# Antibody variants against an SCP domain-containing protein

The target is an SCP domain-containing protein from Actinomycetes.

Target sequence (residues cited without a prefix): MNSQRSKAGCRAVRANSALQTAAQRHSADMAAKDYFSHTSKDGRTFADRIRAAGYRGSTIGENIAAGQSTASAVMRSWMASSGHRANILNCSFTALGVGHATGGSYGHYWTQDFGG

Starting antibody Fv (heavy chain H:, light chain L:, each numbered sequentially): VH: EVQLLESGGGLVQPGGSLRLSCAASGFFFDDSPMSWVRQAPGKGLEWVSSILGDDDSTYYADSVKGRFTISRDNSKNTLYLQMNSLRAEDTAVYYCARNASKFGKKGYATAVWGQGTTVTVSS VL: QAVLTQPASLSASPGASASLTCTLRSGINVGLTNVYWYQQKPGSPPQYLLRYRSDSDKQQGSGVPSRFSGSKDASANAGILLISGLQSEDEADYYCMIILDSKWVFGGGTKLTVL

Co-folded model of the target and the binder:
């Protein structure tokens, strides 16, 4: 992650416990309930989840992926998608949380939550 | 009632292009994972492509990557498959399918298949 | 080589049981994998039968009779479709499928003949 951001001229993001909690919960929810969406089954958006976990920043973003069994595989997939890549290379972000859960139809569910 | 109806198949020369459509009804289309699966004459099932969730993550079989593009238009409840640089081995019945899920937004989510549309690539 | 291997054909008598296997390639652990099963009759699209990961994590397709069930043979690294009380309408092609690295992979299919 931060290697790719450095190539684009962005500062490194730092791990954030609130974003980590939101990301992990969402990955676990997608795996447990077998869905793939930025919107939880209870209707909450990723912004709602991030705020509920205690993050107060207003600059936020989210990437999700399903099926990749390793972090390197999921990073390759995100960097190959213009929308996901835009979040990773958004220099306004300073904070990151990552979630990973097993289960569901695709076996692996990943979430990146960004904050700035 | 959940229904999927494919269209856009036909006869095309090698190197040509076709766009397949799949009209969906009876379920909440926007968040539903959707796939294209094909079956060559007398052969088994071969997955072609999938589009997942509301961020439209896309995946492709190696045999079609770079030539085919899956997309959808949620305002029309329609899934598309743009097929370029067609080859004889792309000759098949193409099925549109919704993936099975433990939970659906508007009820019980089972896998559903359309009736198929035939693509023949021949000179 | 092949990600999923199914025997090409299987025959069984009416009223008996059939056990259809779907063997995963070495390196893919069946215990961690959802195995999907589909039935296809001549001239028709495939129909979803069921998904099996474990006894606590499985799904029967809508309208699919309970005589269709899934299981696994861990020692053979295989998913299993069991059809009990075979009926003549069960004569069909049966495909297994898994999702591997975000891609669907089908087995070659088994033609079940009910004699």

Every structure and every change in binding here is computed, not measured.

## CDR-H2 and the light-chain loops

Is H:G53M/L:R53T/L:S102D worth pursuing for binding?

No, it is predicted to bind worse than the starting design, which remains the template, the design each round builds on. In the template, L:Ser102 in CDR-L3 hydrogen-bonds to the Ala66 backbone, while H:Gly53 grazes Phe36 and L:Arg53 grazes Gly103. The variant cannot be placed reliably on the target, so no single substitution can be blamed.

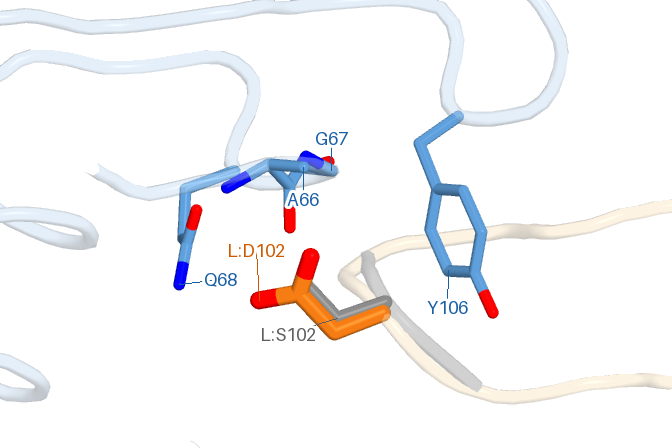
L:S102D overlaid on the template's pose near Ala66, Gly67 and Gln68, with the old side chain gray, the new one orange and target residues blue. Only one of the repeated predictions is pictured each time, with dashes for its possible hydrogen bonds; some don't hold up in repeat predictions, and the text doesn't count them.

What is the expected affinity change for H:L52S/H:D54S/L:Y36F?

A decrease. In the template's CDR-H2, H:Leu52 rests against Phe36 and Tyr106, and H:Asp54 hydrogen-bonds to Ser37 and the His38 backbone. L:Tyr36 in CDR-L1 bonds to Ser105. The variant's pose is uncertain, but two shortened side chains and a missing hydroxyl plausibly leave less to grip with.

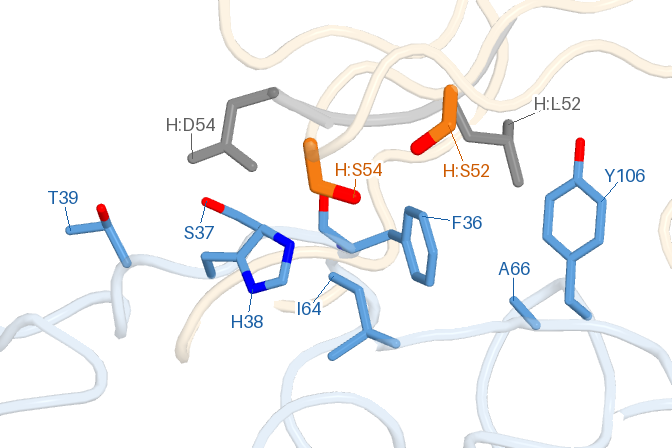
H:L52S/H:D54S overlaid on the template's pose near Phe36, Ser37, His38 and Tyr106.

Would H:D31N/L:Y36L/L:R53Y hurt how this binder sticks to the target?

Yes, it is predicted to hurt. H:Asp31 in CDR-H1 and L:Arg53 in CDR-L2, both in marginal contact, give up their charges, and leucine lacks the hydroxyl that L:Tyr36 can offer Ser105. Without a dependable model of the complex, the cause stays open.

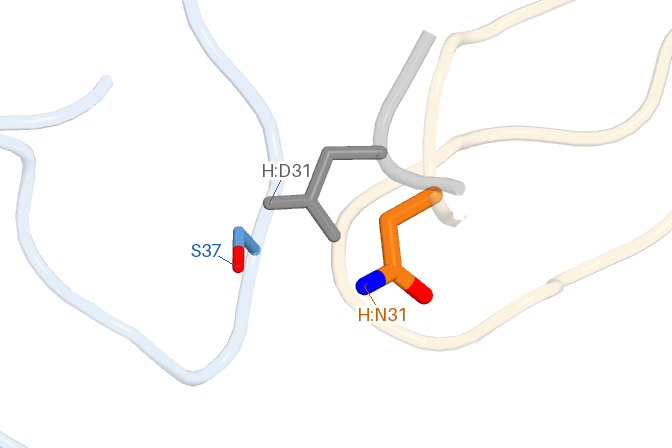
H:D31N overlaid on the template's pose beside Ser37.

## The heavy-chain loops

Is H:F28D/H:K102S/H:F103K expected to keep, gain or lose binding?

It is likely to gain a great deal, and it becomes the template. In CDR-H3, H:Lys102 lies against Asp34 and bonds to it through its own backbone, and H:Phe103 leans on Lys33. Their replacements only brush those residues. Neither H:Phe28 nor H:Asp28 holds a steady contact in this round.

Elsewhere, H:Asp31 gains a backbone-to-backbone hydrogen bond with Phe36, the H:Ala100 backbone bonds to Ser105, and H:Asp55 stops packing against His38. The loops may settle better with two phenylalanines made polar, but the credit belongs to the three substitutions as a set.

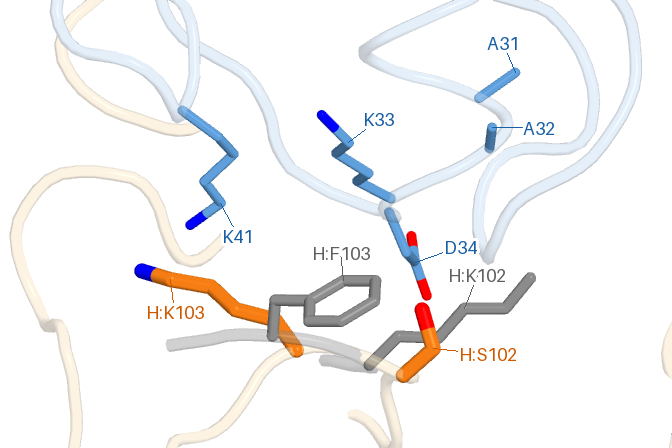
H:K102S/H:F103K beside Lys33, Asp34 and Lys41.

Which binds more strongly, H:L52M or the template?

The template, by prediction. H:Leu52 touches Phe36, Ala66 and Tyr106, whereas methionine keeps the two rings and loses Ala66. Branched leucine probably fills this hydrophobic patch better than a flexible, unbranched chain.

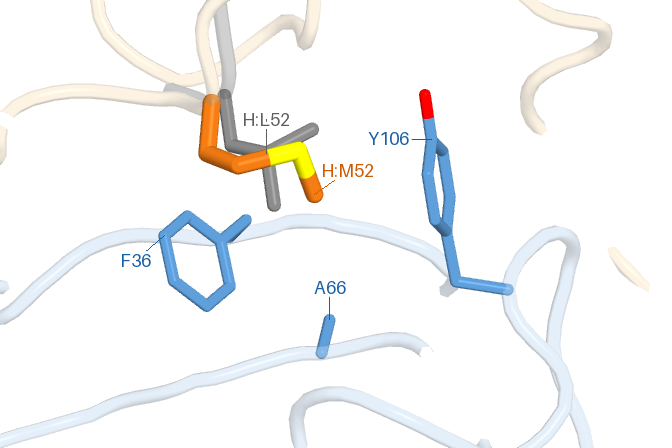
H:L52M among Phe36, Ala66 and Tyr106.

Is H:D31T/L:T33Y worth pursuing for binding?

Yes, it is predicted to bind better, and it becomes the template. H:Thr31 keeps the Tyr35 packing and Phe36 backbone bond, adds contact with Ser37, and trades aspartate's salt bridge to Lys41 for a hydrogen bond. In CDR-L1, L:Tyr33 just reaches Ser69, where threonine has no lasting contact.

New hydrogen bonds join H:Ser101 to Asp34, L:Asn34 to Ser105 and L:Arg53 to Gly107, while the H:Ala100 bond disappears. This round alone cannot say which substitution helps.

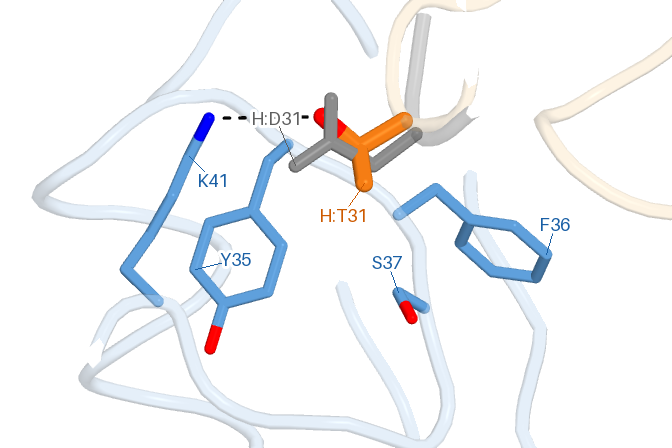
H:D31T beside Tyr35, Phe36, Ser37 and Lys41.

## Around the target's Gly104–Gly107 loop

What is the expected affinity change for L:N34T/L:Y36T?

None to speak of, so the template stays. L:Asn34 hydrogen-bonds to the backbone of Gly104 and Ser105, and L:Tyr36 to that of Ser105. The threonines make none of these bonds, and the L:Arg53 bond to Gly107 also goes. New packing may compensate: H:Asn99 on Ser105, H:Ser102 on Asp34 and L:Tyr33 on Ser69.

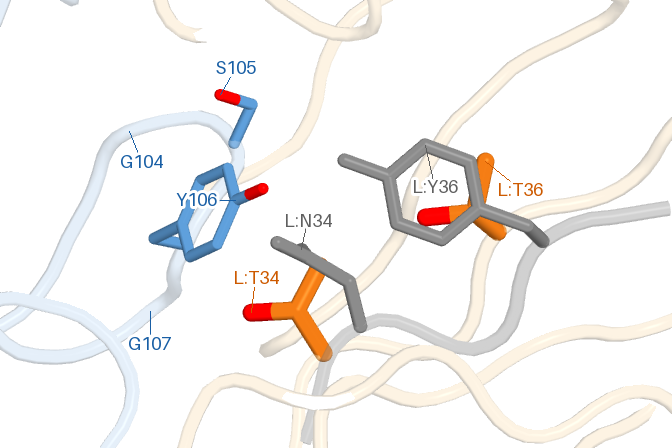
L:N34T/L:Y36T beside Gly104, Ser105, Tyr106 and Gly107.

Would L:R53S hurt binding?

Yes, it is predicted to hurt badly. L:Arg53 reaches the Gly107 backbone, while serine makes no stable contact. L:Asn34 also loses its Ser105 bond, although CDR-H3 gains contacts with Asp34 and Gly104. Both lost bonds vanish harmlessly in the previous round, so arginine's length or charge may matter beyond that one hydrogen bond.

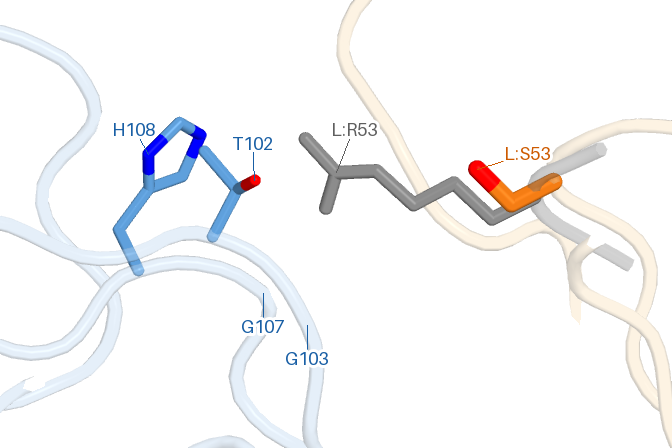
L:R53S beside Thr102, Gly103, Gly107 and His108.

Is H:P33F/H:S102H/L:Y36K expected to keep, gain or lose binding?

It is likely to lose heavily. H:Pro33 in CDR-H1 sits against Tyr106, and phenylalanine adds Tyr35, Phe36 and Tyr109. H:His102 gains a backbone bond to Asp34. However, L:Lys36 loses tyrosine's bond to Ser105, and H:Thr31 loses its hold on Tyr35, Phe36 and Ser37. The bulky ring may displace its neighbor, a reminder that extra contacts at one position need not improve the whole.

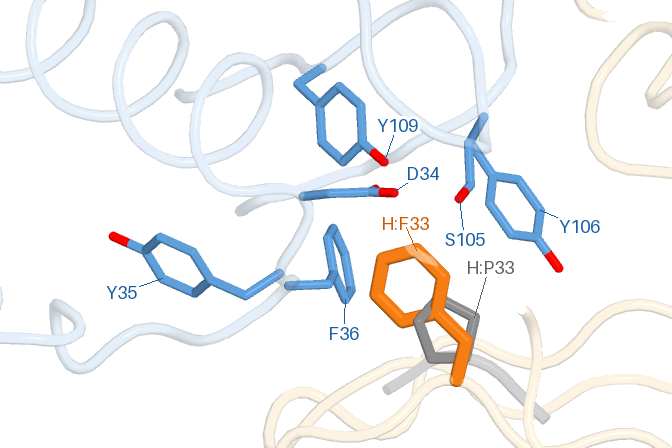
H:P33F among Tyr35, Phe36, Tyr106 and Tyr109.

Which binds more strongly, L:I99V or the template?

The template, by a wide predicted margin. Both side chains meet Tyr106 from CDR-L3, while the variant loses the L:Asn34 bond to Ser105 and gains H:Ser101 packing on Asp34. Valine is one carbon smaller and may fit the ring less snugly, though the contacts do not explain so large a drop.

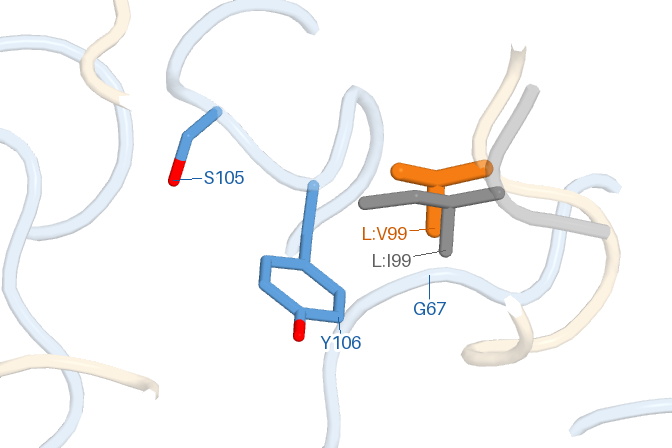
L:I99V beside Gly67, Ser105 and Tyr106.

## CDR-L3 and CDR-H1

Is H:S50E/L:R51Q/L:S102R worth pursuing for binding?

No, its computed binding is far worse. In the template, L:Ser102 hydrogen-bonds to Gln68 and the backbones of Ala66 and Gly67. H:Ser50 skims Tyr106, and the framework residue L:Arg51 skims Gly104. Long, charged side chains may not fit where the serines sit, but there is no trustworthy pose to confirm it.

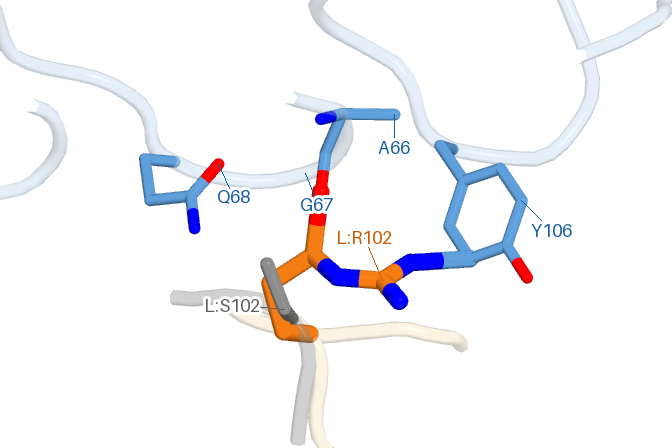
L:S102R beside Ala66, Gly67, Gln68 and Tyr106.

What is the expected affinity change for H:T31D/L:W104Y?

A large decrease. The template's H:Thr31 contacts Tyr35, Phe36, Ser37 and Lys41, and L:Trp104 in CDR-L3 hydrogen-bonds to Tyr106. Tyrosine is smaller than tryptophan and places its donor differently. The variant's placement is unresolved, and this round alone cannot separate the two substitutions.

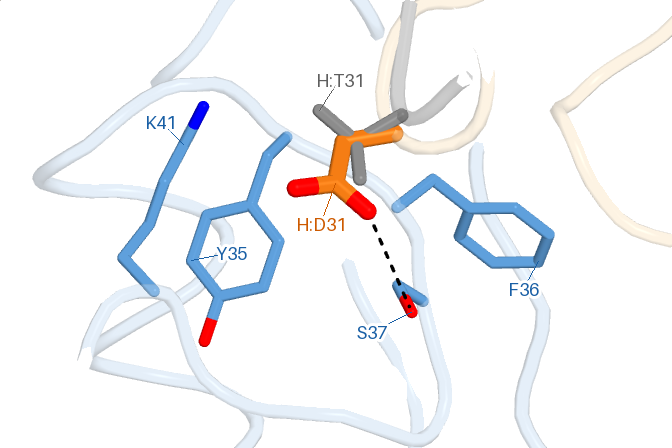
H:T31D beside Tyr35, Phe36, Ser37 and Lys41.

Would H:T31D alone hurt binding?

No, it is predicted to help, and this variant becomes the template. Aspartate gives up the Ser37 packing, keeps Tyr35 and Phe36, and restores the salt bridge to Lys41, a likely source of the gain. H:Ser102 also settles against Asp34, and L:Arg53 against Thr102.

This comparison points to L:W104Y as the cause of the previous round's loss. It also implies that L:T33Y, which is retained, drives the gain from H:D31T/L:T33Y, though its faint contact does not explain why.

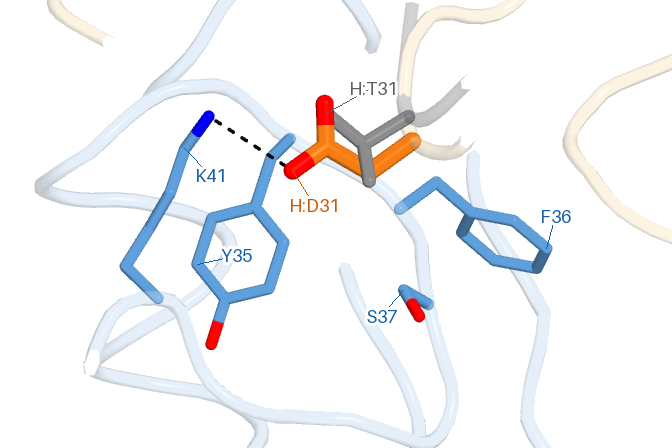
H:T31D as a single substitution, with Tyr35, Phe36, Ser37 and Lys41.

## CDR-H2 and the surrounding loops

Is H:S57G/L:Y36W/L:R51K expected to keep, gain or lose binding?

A steep loss is likely. H:Ser57 lies against Phe36, whereas glycine only grazes His84 and may loosen CDR-H2. L:Trp36 keeps tyrosine's packing on Ser105 without its hydrogen bond, and L:Lys51 loses arginine's light touch on Gly104 and Ser105. L:Arg53 leaves Thr102, while H:Ala100 regains its Ser105 bond. Any of the three substitutions could contribute.

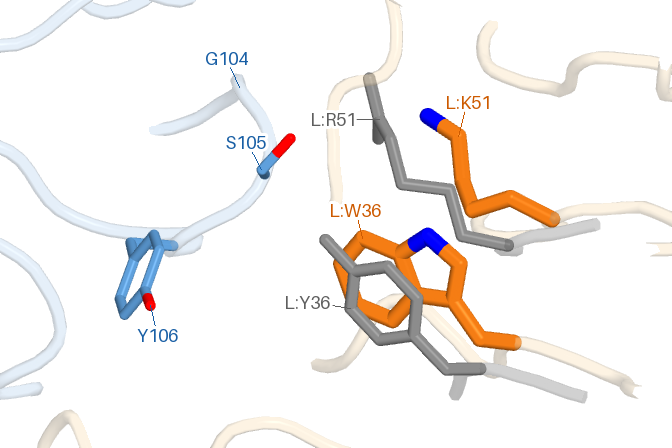
L:Y36W/L:R51K beside Gly104, Ser105 and Tyr106.

Which binds more strongly, H:D31Y/H:L52F/L:L100I or the template?

The template is predicted to be much stronger. Tyrosine cannot replace the H:Asp31 salt bridge, and phenylalanine may crowd the space H:Leu52 fills among Phe36, Ala66 and Tyr106. L:Leu100 has only a glancing contact with Gly67. These are inferences from the template, since the variant has no reliable pose.

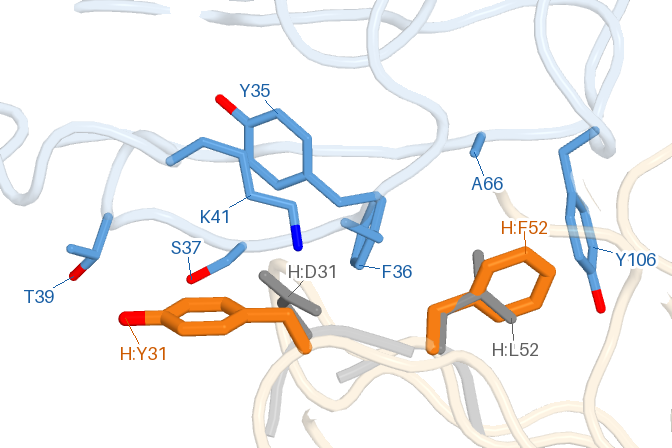
H:D31Y/H:L52F overlaid on the template's pose near Phe36, Lys41, Ala66 and Tyr106.

Is H:L52T/H:S102F/H:K103L worth pursuing for binding?

No, it is expected to bind far worse. Threonine offers less hydrophobic surface than H:Leu52. Greasy side chains also replace H:Ser102, against Asp34, and H:Lys103, near Lys41, which may suit those charged neighbors poorly. The modelled complex is too uncertain to show the new contacts.

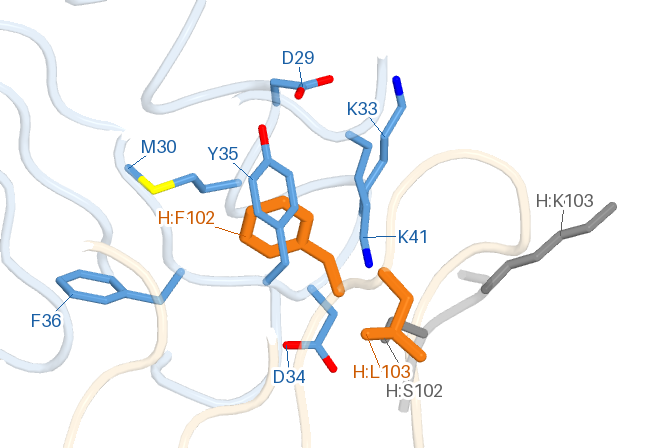
H:S102F/H:K103L overlaid on the template's pose near Lys33, Asp34 and Lys41.

What is the expected affinity change for H:S57L/L:N34T/L:D101H?

A sharp decrease, with no clear binding pose. In the template, H:Ser57 touches Phe36, L:Asn34 bonds to Gly104 and Ser105, and L:Asp101 pairs backbones with Gly67. Because L:N34T is tolerated alongside L:Y36T, suspicion falls more on leucine's bulk or the change to histidine, though neither is isolated.

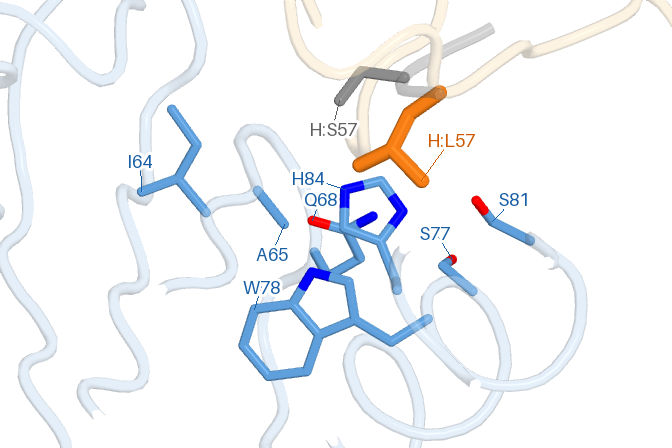
H:S57L near Ile64, Gln68, Trp78, Ser81 and His84.

## The whole interface

The best design carries H:F28D/H:K102S/H:F103K/L:T33Y. It is predicted to bind far better than the start, with a confidently modelled interface.

Its sequence: VH: EVQLLESGGGLVQPGGSLRLSCAASGFDFDDSPMSWVRQAPGKGLEWVSSILGDDDSTYYADSVKGRFTISRDNSKNTLYLQMNSLRAEDTAVYYCARNASSKGKKGYATAVWGQGTTVTVSS VL: QAVLTQPASLSASPGASASLTCTLRSGINVGLYNVYWYQQKPGSPPQYLLRYRSDSDKQQGSGVPSRFSGSKDASANAGILLISGLQSEDEADYYCMIILDSKWVFGGGTKLTVL

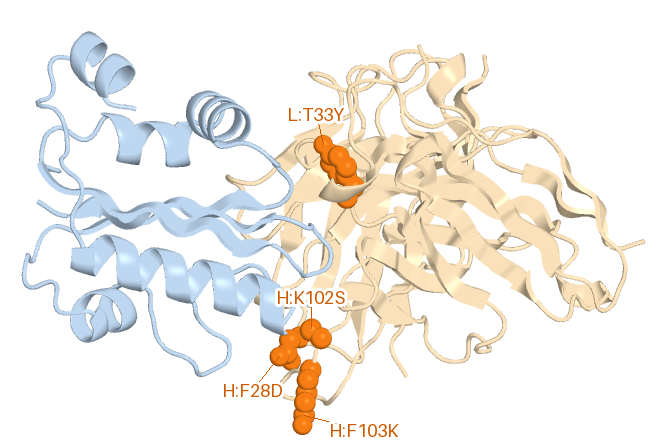
The final complex, with the target pale blue, the binder pale orange and side chains that differ from the start as orange spheres.

The predictions favor closely fitted hydrophobic side chains around the target's aromatic rings: H:Leu52 and H:Pro33 against Phe36 and Tyr106, and L:Ile99 against Tyr106, with L:Trp104 supplying a hydrogen bond. They favor acids near Lys41, where both H:Asp31 and H:Asp28 form salt bridges in the final model, and polar CDR-H3 residues beside Asp34.

On the light chain, they favor tyrosine at L:33 and a long, positive arginine at L:53 reaching Thr102 and Gly107. Small, polar L:Ser102 appears well suited to Ala66, Gly67 and Gln68, although it is never varied alone. L:Asn34 and L:Tyr36 bond to the target's backbone but can be exchanged together for threonines.

The predictions argue against even conservative substitutions around Tyr106, such as H:L52M, L:I99V and L:W104Y, and against shortening L:Arg53 to serine. Less firmly, since the evidence comes from combined substitutions, they also disfavor bulky replacements for H:Pro33, H:Ser57, H:Ser102 and L:Ser102.